User: How can a nanobody cover exposed hydrophobic side chains on a pair of helices while accommodating the acidic residues beside them? That is the problem at this site on the TusC homolog from Pseudomonas aeruginosa.

Target: MSQSLLIISRQSPWSGPSAREALDIALAGGAFDLPVGMLFLDDGAFQLAPGQHPAHLQQKDLQANLQALPMFGVDDLYVSARSLRERGLAEERLALAVEVLDDQALRDLLQRYDQVITL

Starting nanobody: EVQLLESGGGEVQPGGSLRLSCAASGFTVSTYIMSWYRQAPGKQREWVSTIRPSGRTRYAESVKGRFTISRDNAKNTLYLQMSSLRAEDTAVYYCAAAMDSGRLEILRGMAVEIYWGQGTLVTVKP

In silico complex, binder last:
Amino acid sequence: MSQSLLIISRQSPWSGPSAREALDIALAGGAFDLPVGMLFLDDGAFQLAPGQHPAHLQQKDLQANLQALPMFGVDDLYVSARSLRERGLAEERLALAVEVLDDQALRDLLQRYDQVITL
Amino acid sequence: EVQLLESGGGEVQPGGSLRLSCAASGFTVSTYIMSWYRQAPGKQREWVSTIRPSGRTRYAESVKGRFTISRDNAKNTLYLQMSSLRAEDTAVYYCAAAMDSGRLEILRGMAVEIYWGQGTLVTVKP
């Protein structure tokens, strides 16, 4: 059995390559049938902003690849509720269907994966 | 030119069934990753189901046991058989296709290219 991997994506679309790199690793893992989940945390929550939000200016490739996550086998997708609140992002208007987790559920999530990496 | 044309939507009673079709042209459905997505009024587009070139299928938890994705390679058509329909299944349903090799394009720093249909409306009456 393959070990499960949770990828924690913490960077905004505009703060360098980490948001795209985390997404690319997740897509590759899912495409090869590895058990991969993805958690959007801190500024990573801006990746989930609606498509017309300023966070996605000149970032169309990122938005397209986010939509591809479940198609490529990554449908275990999560976001921190606190990260959304701190950034003024409404959970009902996110650009991607994700499970919104409070801090306790987030702690429980981390225990369910064999490996956790943060970008 | 890649084209996807959905059909089969309509109004149905709760507990009823519908079969959606997605006629593809410009590529062979058996060589692409094929998916259904849906978008309810006022909500984001959400993934429903995928069939890979290998024939392996995956389903969103909300539809497991009620929906079946399949394809007919002779007709170059993707299907979604929906049963036990509920009010929350009301949405515009979209067919989506991506090349299986798209994962290699991701590793090269390129965007995954997803082709979308125009959608077909499914309404489950209250």

Advisor: The starting binder meets target Met71 and Phe72 with its CDR1 and CDR3 loops, while CDR2 arginines pair with target Asp33 and Asp75. Numbering is sequential along each chain, not an antibody scheme. All structures and binding effects here are a prediction model's presumably sensible estimates, not measurements.

User: The first trial edits the binder with Arg56→Lys in CDR2 and Ala98→Val and Val112→Ile in CDR3. What happens?

Advisor: On the target, Arg56 pairs with Asp33, Ala98 touches Met71 and Phe72, and Val112 meets Asn65, Ala68 and Phe72. Predicted binding is about unchanged, so the edits are dropped. Ile112 adds target Leu27, but these conservative replacements mostly preserve existing contacts.

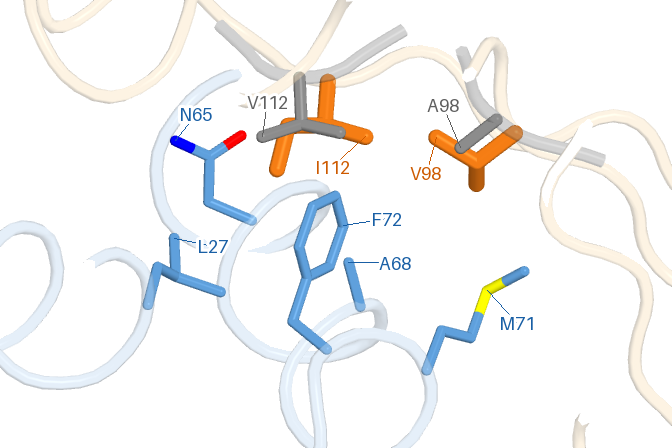
Val112→Ile and Ala98→Val, old side chains gray and new orange, with target Leu27, Met71 and Phe72 in blue. Dashes in these pictures mark polar contacts in a single prediction; the text follows the consensus of the predictions, so the two can differ.

User: What about Ile33→Leu in CDR1, Tyr59→Arg in CDR2 and Arg103→Trp in CDR3?

Advisor: Ile33 covers target Met71 and Phe72, Tyr59 grazes Asp75, and Arg103 touches Phe32 and hydrogen-bonds to Ala31's backbone. The result is a predicted loss. Trp103 lies against target Ala28, Ala31 and Phe32 without that bond, and binder Ala98 loses Phe72. No single edit can be blamed.

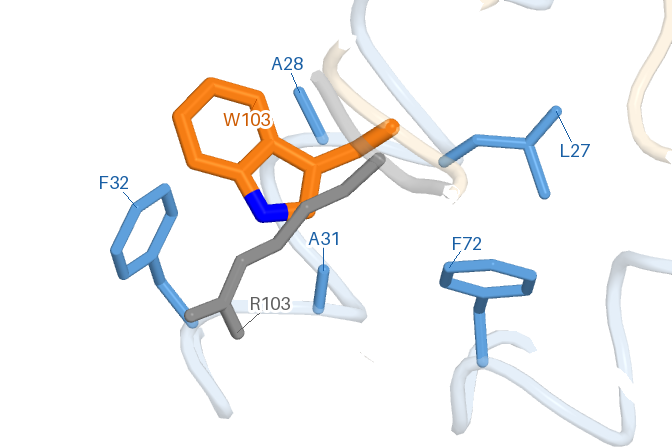
Arg103→Trp with target Ala28, Ala31 and Phe32.

User: And Arg103→Lys with Ile114→Asn, both in CDR3?

Advisor: Arg103 meets target Ala31 and Phe32, and Ile114 rests on Ala68 and Met71. This pair brings a predicted loss. The new residues give up Phe32 and Ala68, and polar asparagine probably suits that nonpolar surface less well.

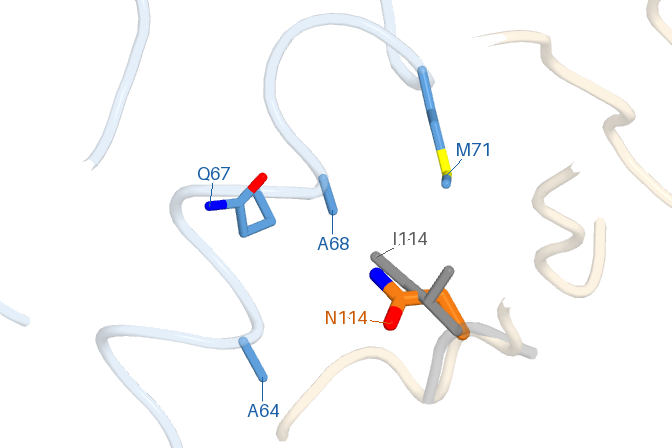
Ile114→Asn with target Ala68 and Met71.

User: How do Thr28→Ser, Thr57→Ile and Ser101→Leu fare, one in each CDR?

Advisor: None of the old residues touches the target steadily. The prediction stays about level, and the start remains the best design so far. Leu101 only brushes target Ala31 and Phe72, perhaps too lightly to matter.

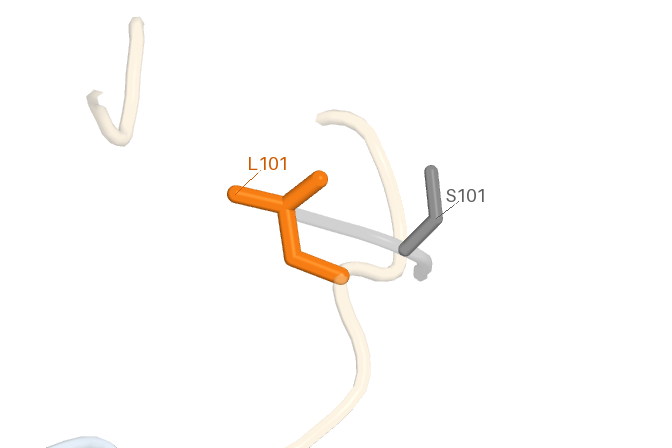
Ser101→Leu, with no target residue near enough to draw.

User: What if Ser101→Leu comes with Ala111→Pro and Val112→Ile, all in CDR3?

Advisor: Ser101 has no steady partner, Ala111 touches target Asp61, and Val112 meets Asn65, Ala68 and Phe72. A slight predicted gain makes this the best design so far. Pro111 has no steady contact, Ile112 meets target Leu27 and Phe72, and binder Arg103 and Leu107 reach Ala28. Proline restricts the backbone and may help shape the loop, though its effect is not isolated.

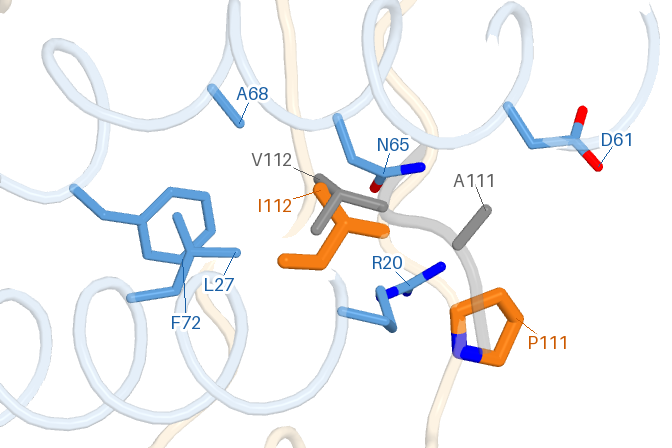
Val112→Ile and Ala111→Pro with target Leu27, Asp61, Asn65 and Phe72.

User: From there, what do Arg58→Met in CDR2 and Ala97→Ile and Ile112→Tyr in CDR3 do?

Advisor: Arg58 pairs with target Asp75, hydrogen-bonds to Pro70's backbone and touches Gly73. Binder Ala97 grazes Met71, and Ile112 meets Leu27 and Phe72. A loss is predicted. The pose shifts and Tyr112 adds target Ala68, but Met58 keeps only Gly73, so the missing polar bonds are a plausible cost.

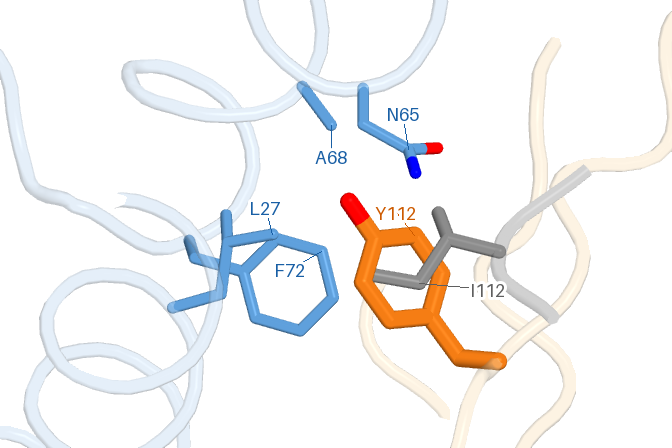
Ile112→Tyr with target Leu27, Ala68 and Phe72.

User: And Ala98→Val with Gly102→Ser in CDR3?

Advisor: Ala98 now touches only target Met71, and Gly102 has no steady contact. This is a predicted gain, and both edits carry forward. Val98 spans target Met71 and Phe72, although Ile112 leaves Phe72, and Ser102 brushes Ala31. The branched valine may fill the space better, but serine could contribute.

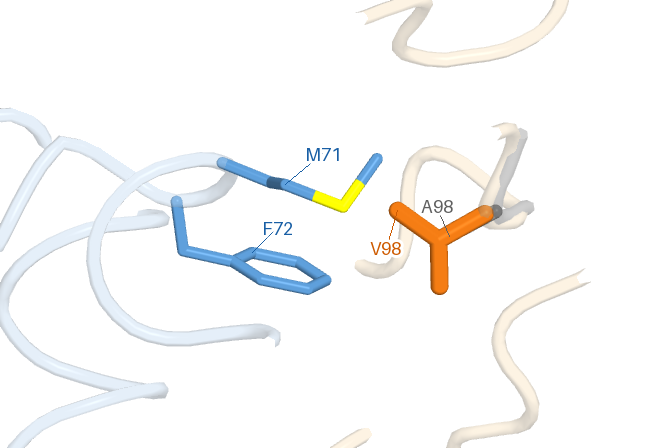
Ala98→Val with target Met71 and Phe72.

User: What about Arg52→Phe in CDR2, with Val98→Leu and Arg103→Phe?

Advisor: Arg52 skims target Ala31 and Phe72, Val98 covers Met71 and Phe72, and Arg103 meets Ala28 and Phe32. The predicted loss is large. The binder cannot be placed reliably, so there are no contacts to explain it, though crowding is conceivable.

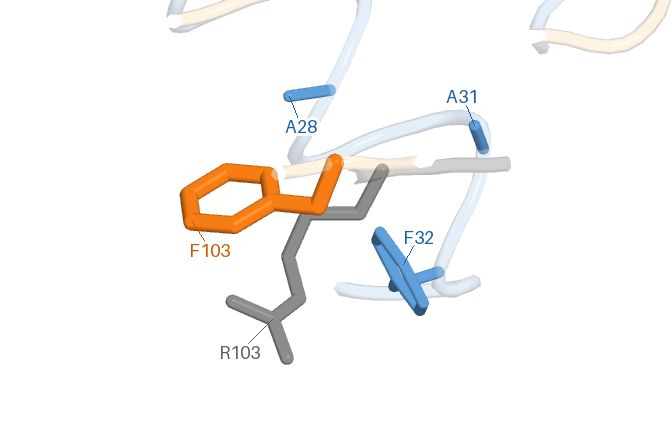
Arg103→Phe with target Ala28, Ala31 and Phe32.

User: How about Arg52→Lys with Val98→Ala?

Advisor: Again Arg52 skims target Ala31 and Phe72, while Val98 covers Met71 and Phe72. Together the edits give a predicted loss. Lys52 forms a salt bridge with target Asp33, but Ala98 falls short of Phe72, which may outweigh it here.

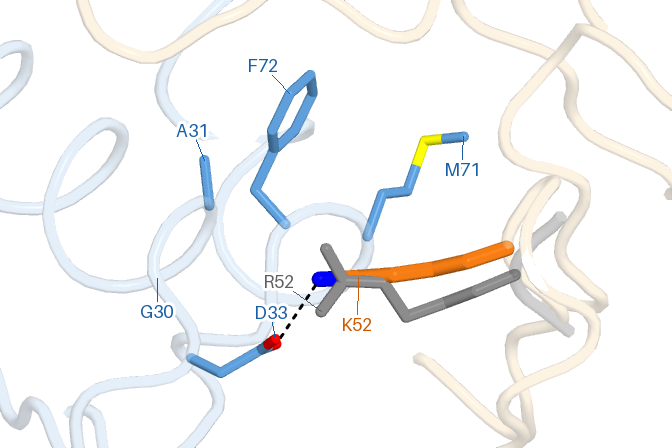
Arg52→Lys with target Ala31, Asp33 and Phe72.

User: What follows from Ser35→Ala in CDR1 and Ile106→Lys in CDR3?

Advisor: Ser35 touches target Met71, and Ile106 nestles among Asp24, Leu27, Ala28 and Phe72. A large predicted loss follows. Ala35 keeps its contact, whereas Lys106 finds no steady partner despite the nearby acid. Lost hydrophobic packing is the likelier cause.

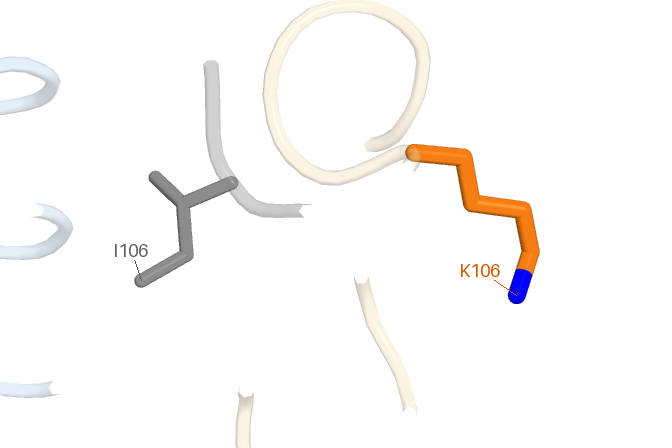
Ile106→Lys, with the old binder laid onto the new pose and no target residue near enough to draw.

User: And Thr50→Met in CDR2, with Ala96→Ile and Ser102→Lys in CDR3?

Advisor: The old contacts are light: Thr50 with target Pro70 and Met71, Ala96 with Met71, and Ser102 with Ala31. The trial ends in a large predicted loss. No dependable arrangement emerges, so it is only a guess that the larger side chains lack room.

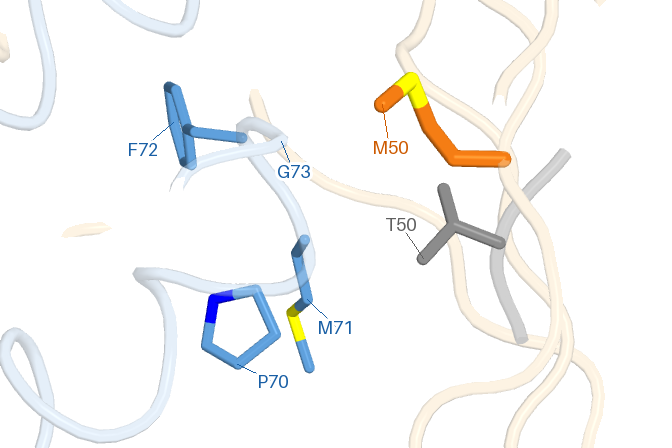
Thr50→Met with target Pro70 and Met71.

User: What does Arg52→Lys do alongside Arg103→Pro?

Advisor: Arg52 grazes target Ala31 and Phe72, and Arg103 leans on Ala28 and Phe32. There is a slight predicted gain, and both edits join the best design so far. Lys52 pairs with target Asp33, Pro103 fits against Ala28, Ala31 and Phe32, and binder Leu101 reaches Phe72. Both the charge pair and the compact nonpolar ring may help.

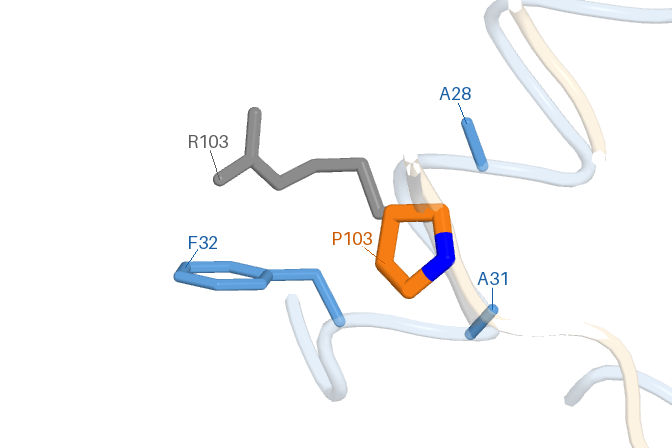
Arg103→Pro with target Ala28, Ala31 and Phe32.

User: What about Val98→Ala with Pro111→Ala?

Advisor: Val98 covers target Met71 and Phe72, while Pro111 lacks a steady partner. This is probably a predicted loss. Ala111 only brushes target Arg20 and Asn65, and binder Ala98 and Leu101 both miss Phe72, possibly leaving its ring less covered.

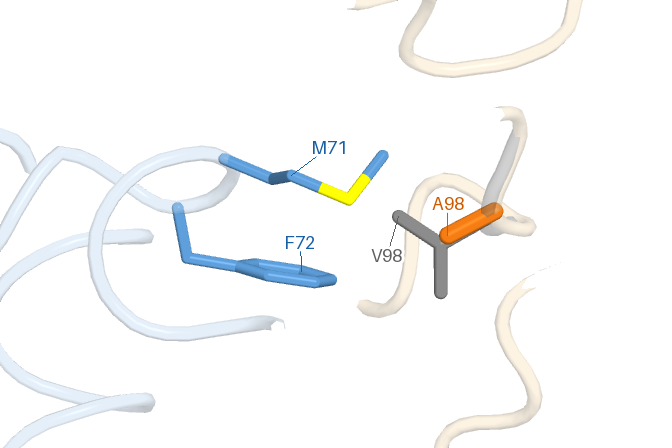
Val98→Ala with target Met71 and Phe72.

User: And Ile33→Tyr, Arg58→Tyr and, in CDR3, Leu107→Tyr?

Advisor: Ile33 meets target Met71 and Phe72, Arg58 holds Pro70, Gly73 and Asp75, and Leu107 touches Ala28. A large loss is predicted. Tyr33 keeps both partners and Tyr58 hydrogen-bonds to the target backbone from Pro70 to Gly73, but Tyr107 disengages. Salt bridges to target Asp75 and Asp33 vanish, which may cost more than the new bonds return.

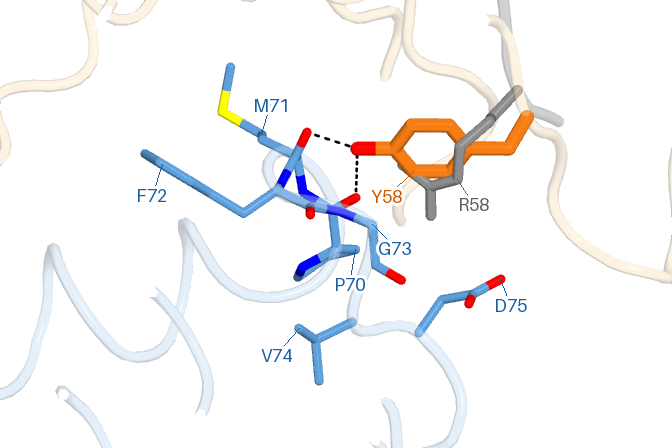
Arg58→Tyr with target Pro70 through Asp75.

User: How do the binder edits Ala97→Gly and Leu107→Glu fare?

Advisor: Ala97 grazes target Met71, and Leu107 rests on Ala28. Predicted binding hardly moves, and neither edit is kept. The replacements lightly touch the same partners, suggesting that these positions bear little load.

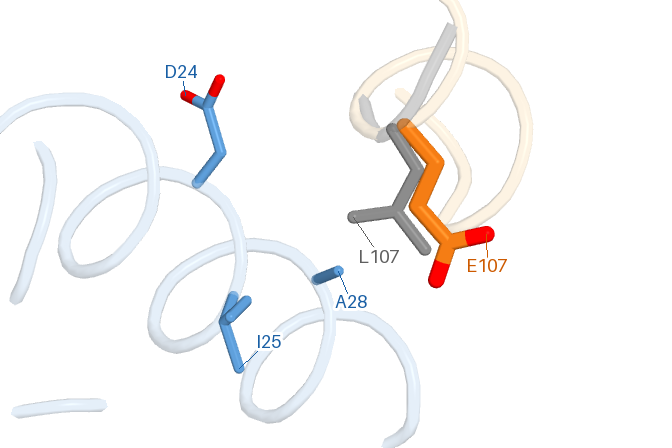
Leu107→Glu with target Asp24, Ile25 and Ala28.

User: What about Val98→Ala with Ile112→Val?

Advisor: Val98 covers target Met71 and Phe72, and Ile112 now rests on Asn65. No clear change is predicted, so the best design so far stands. Ala98 loses Phe72, but Val112 reaches it and makes a backbone hydrogen bond to Asn65, which may compensate.

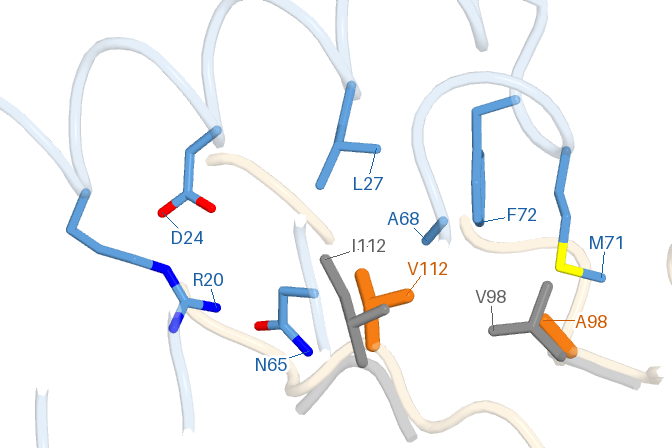
Ile112→Val and Val98→Ala with target Asn65, Met71 and Phe72.

User: Which design is best overall?

Advisor: It carries Arg52→Lys, Ala98→Val, Ser101→Leu, Gly102→Ser, Arg103→Pro, Ala111→Pro and Val112→Ile, for a large predicted gain over the start and a confidently modelled interface.

Final nanobody: EVQLLESGGGEVQPGGSLRLSCAASGFTVSTYIMSWYRQAPGKQREWVSTIKPSGRTRYAESVKGRFTISRDNAKNTLYLQMSSLRAEDTAVYYCAAVMDLSPLEILRGMPIEIYWGQGTLVTVKP

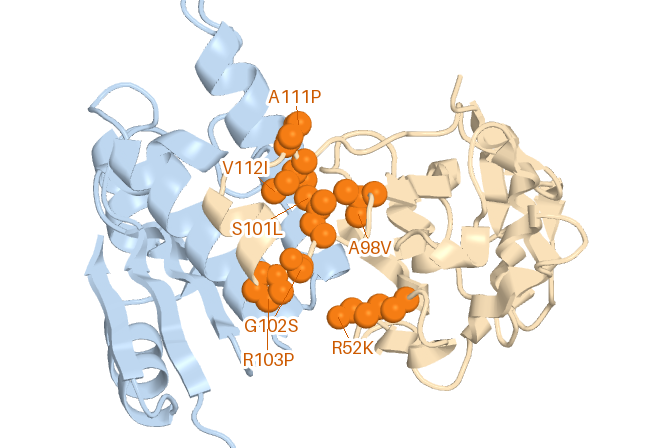
The final complex, target pale blue and binder pale orange, with side chains that differ from the start as orange spheres.

User: So what does this target want from a binder?

Advisor: The predictions favor moderately sized nonpolar side chains around target Met71 and Phe72, supplied by binder Ile33, Val98, Leu101 and Ile114. Binder Pro103 and Ile106 extend that cover along the target helix from Asp24 to Phe32, while framework Tyr37 and Trp47 hold target Gln67 and Pro70. At the acidic edge they favor positive charge: binder Lys52 and Arg56 for Asp33, and Arg58 for Asp75.

They disfavor combinations that put charge at binder position 106 or polarity at 114, remove Arg58, or add bulk at 50, 96 and 102 together. Because the edits come in groups, each preference remains an inference.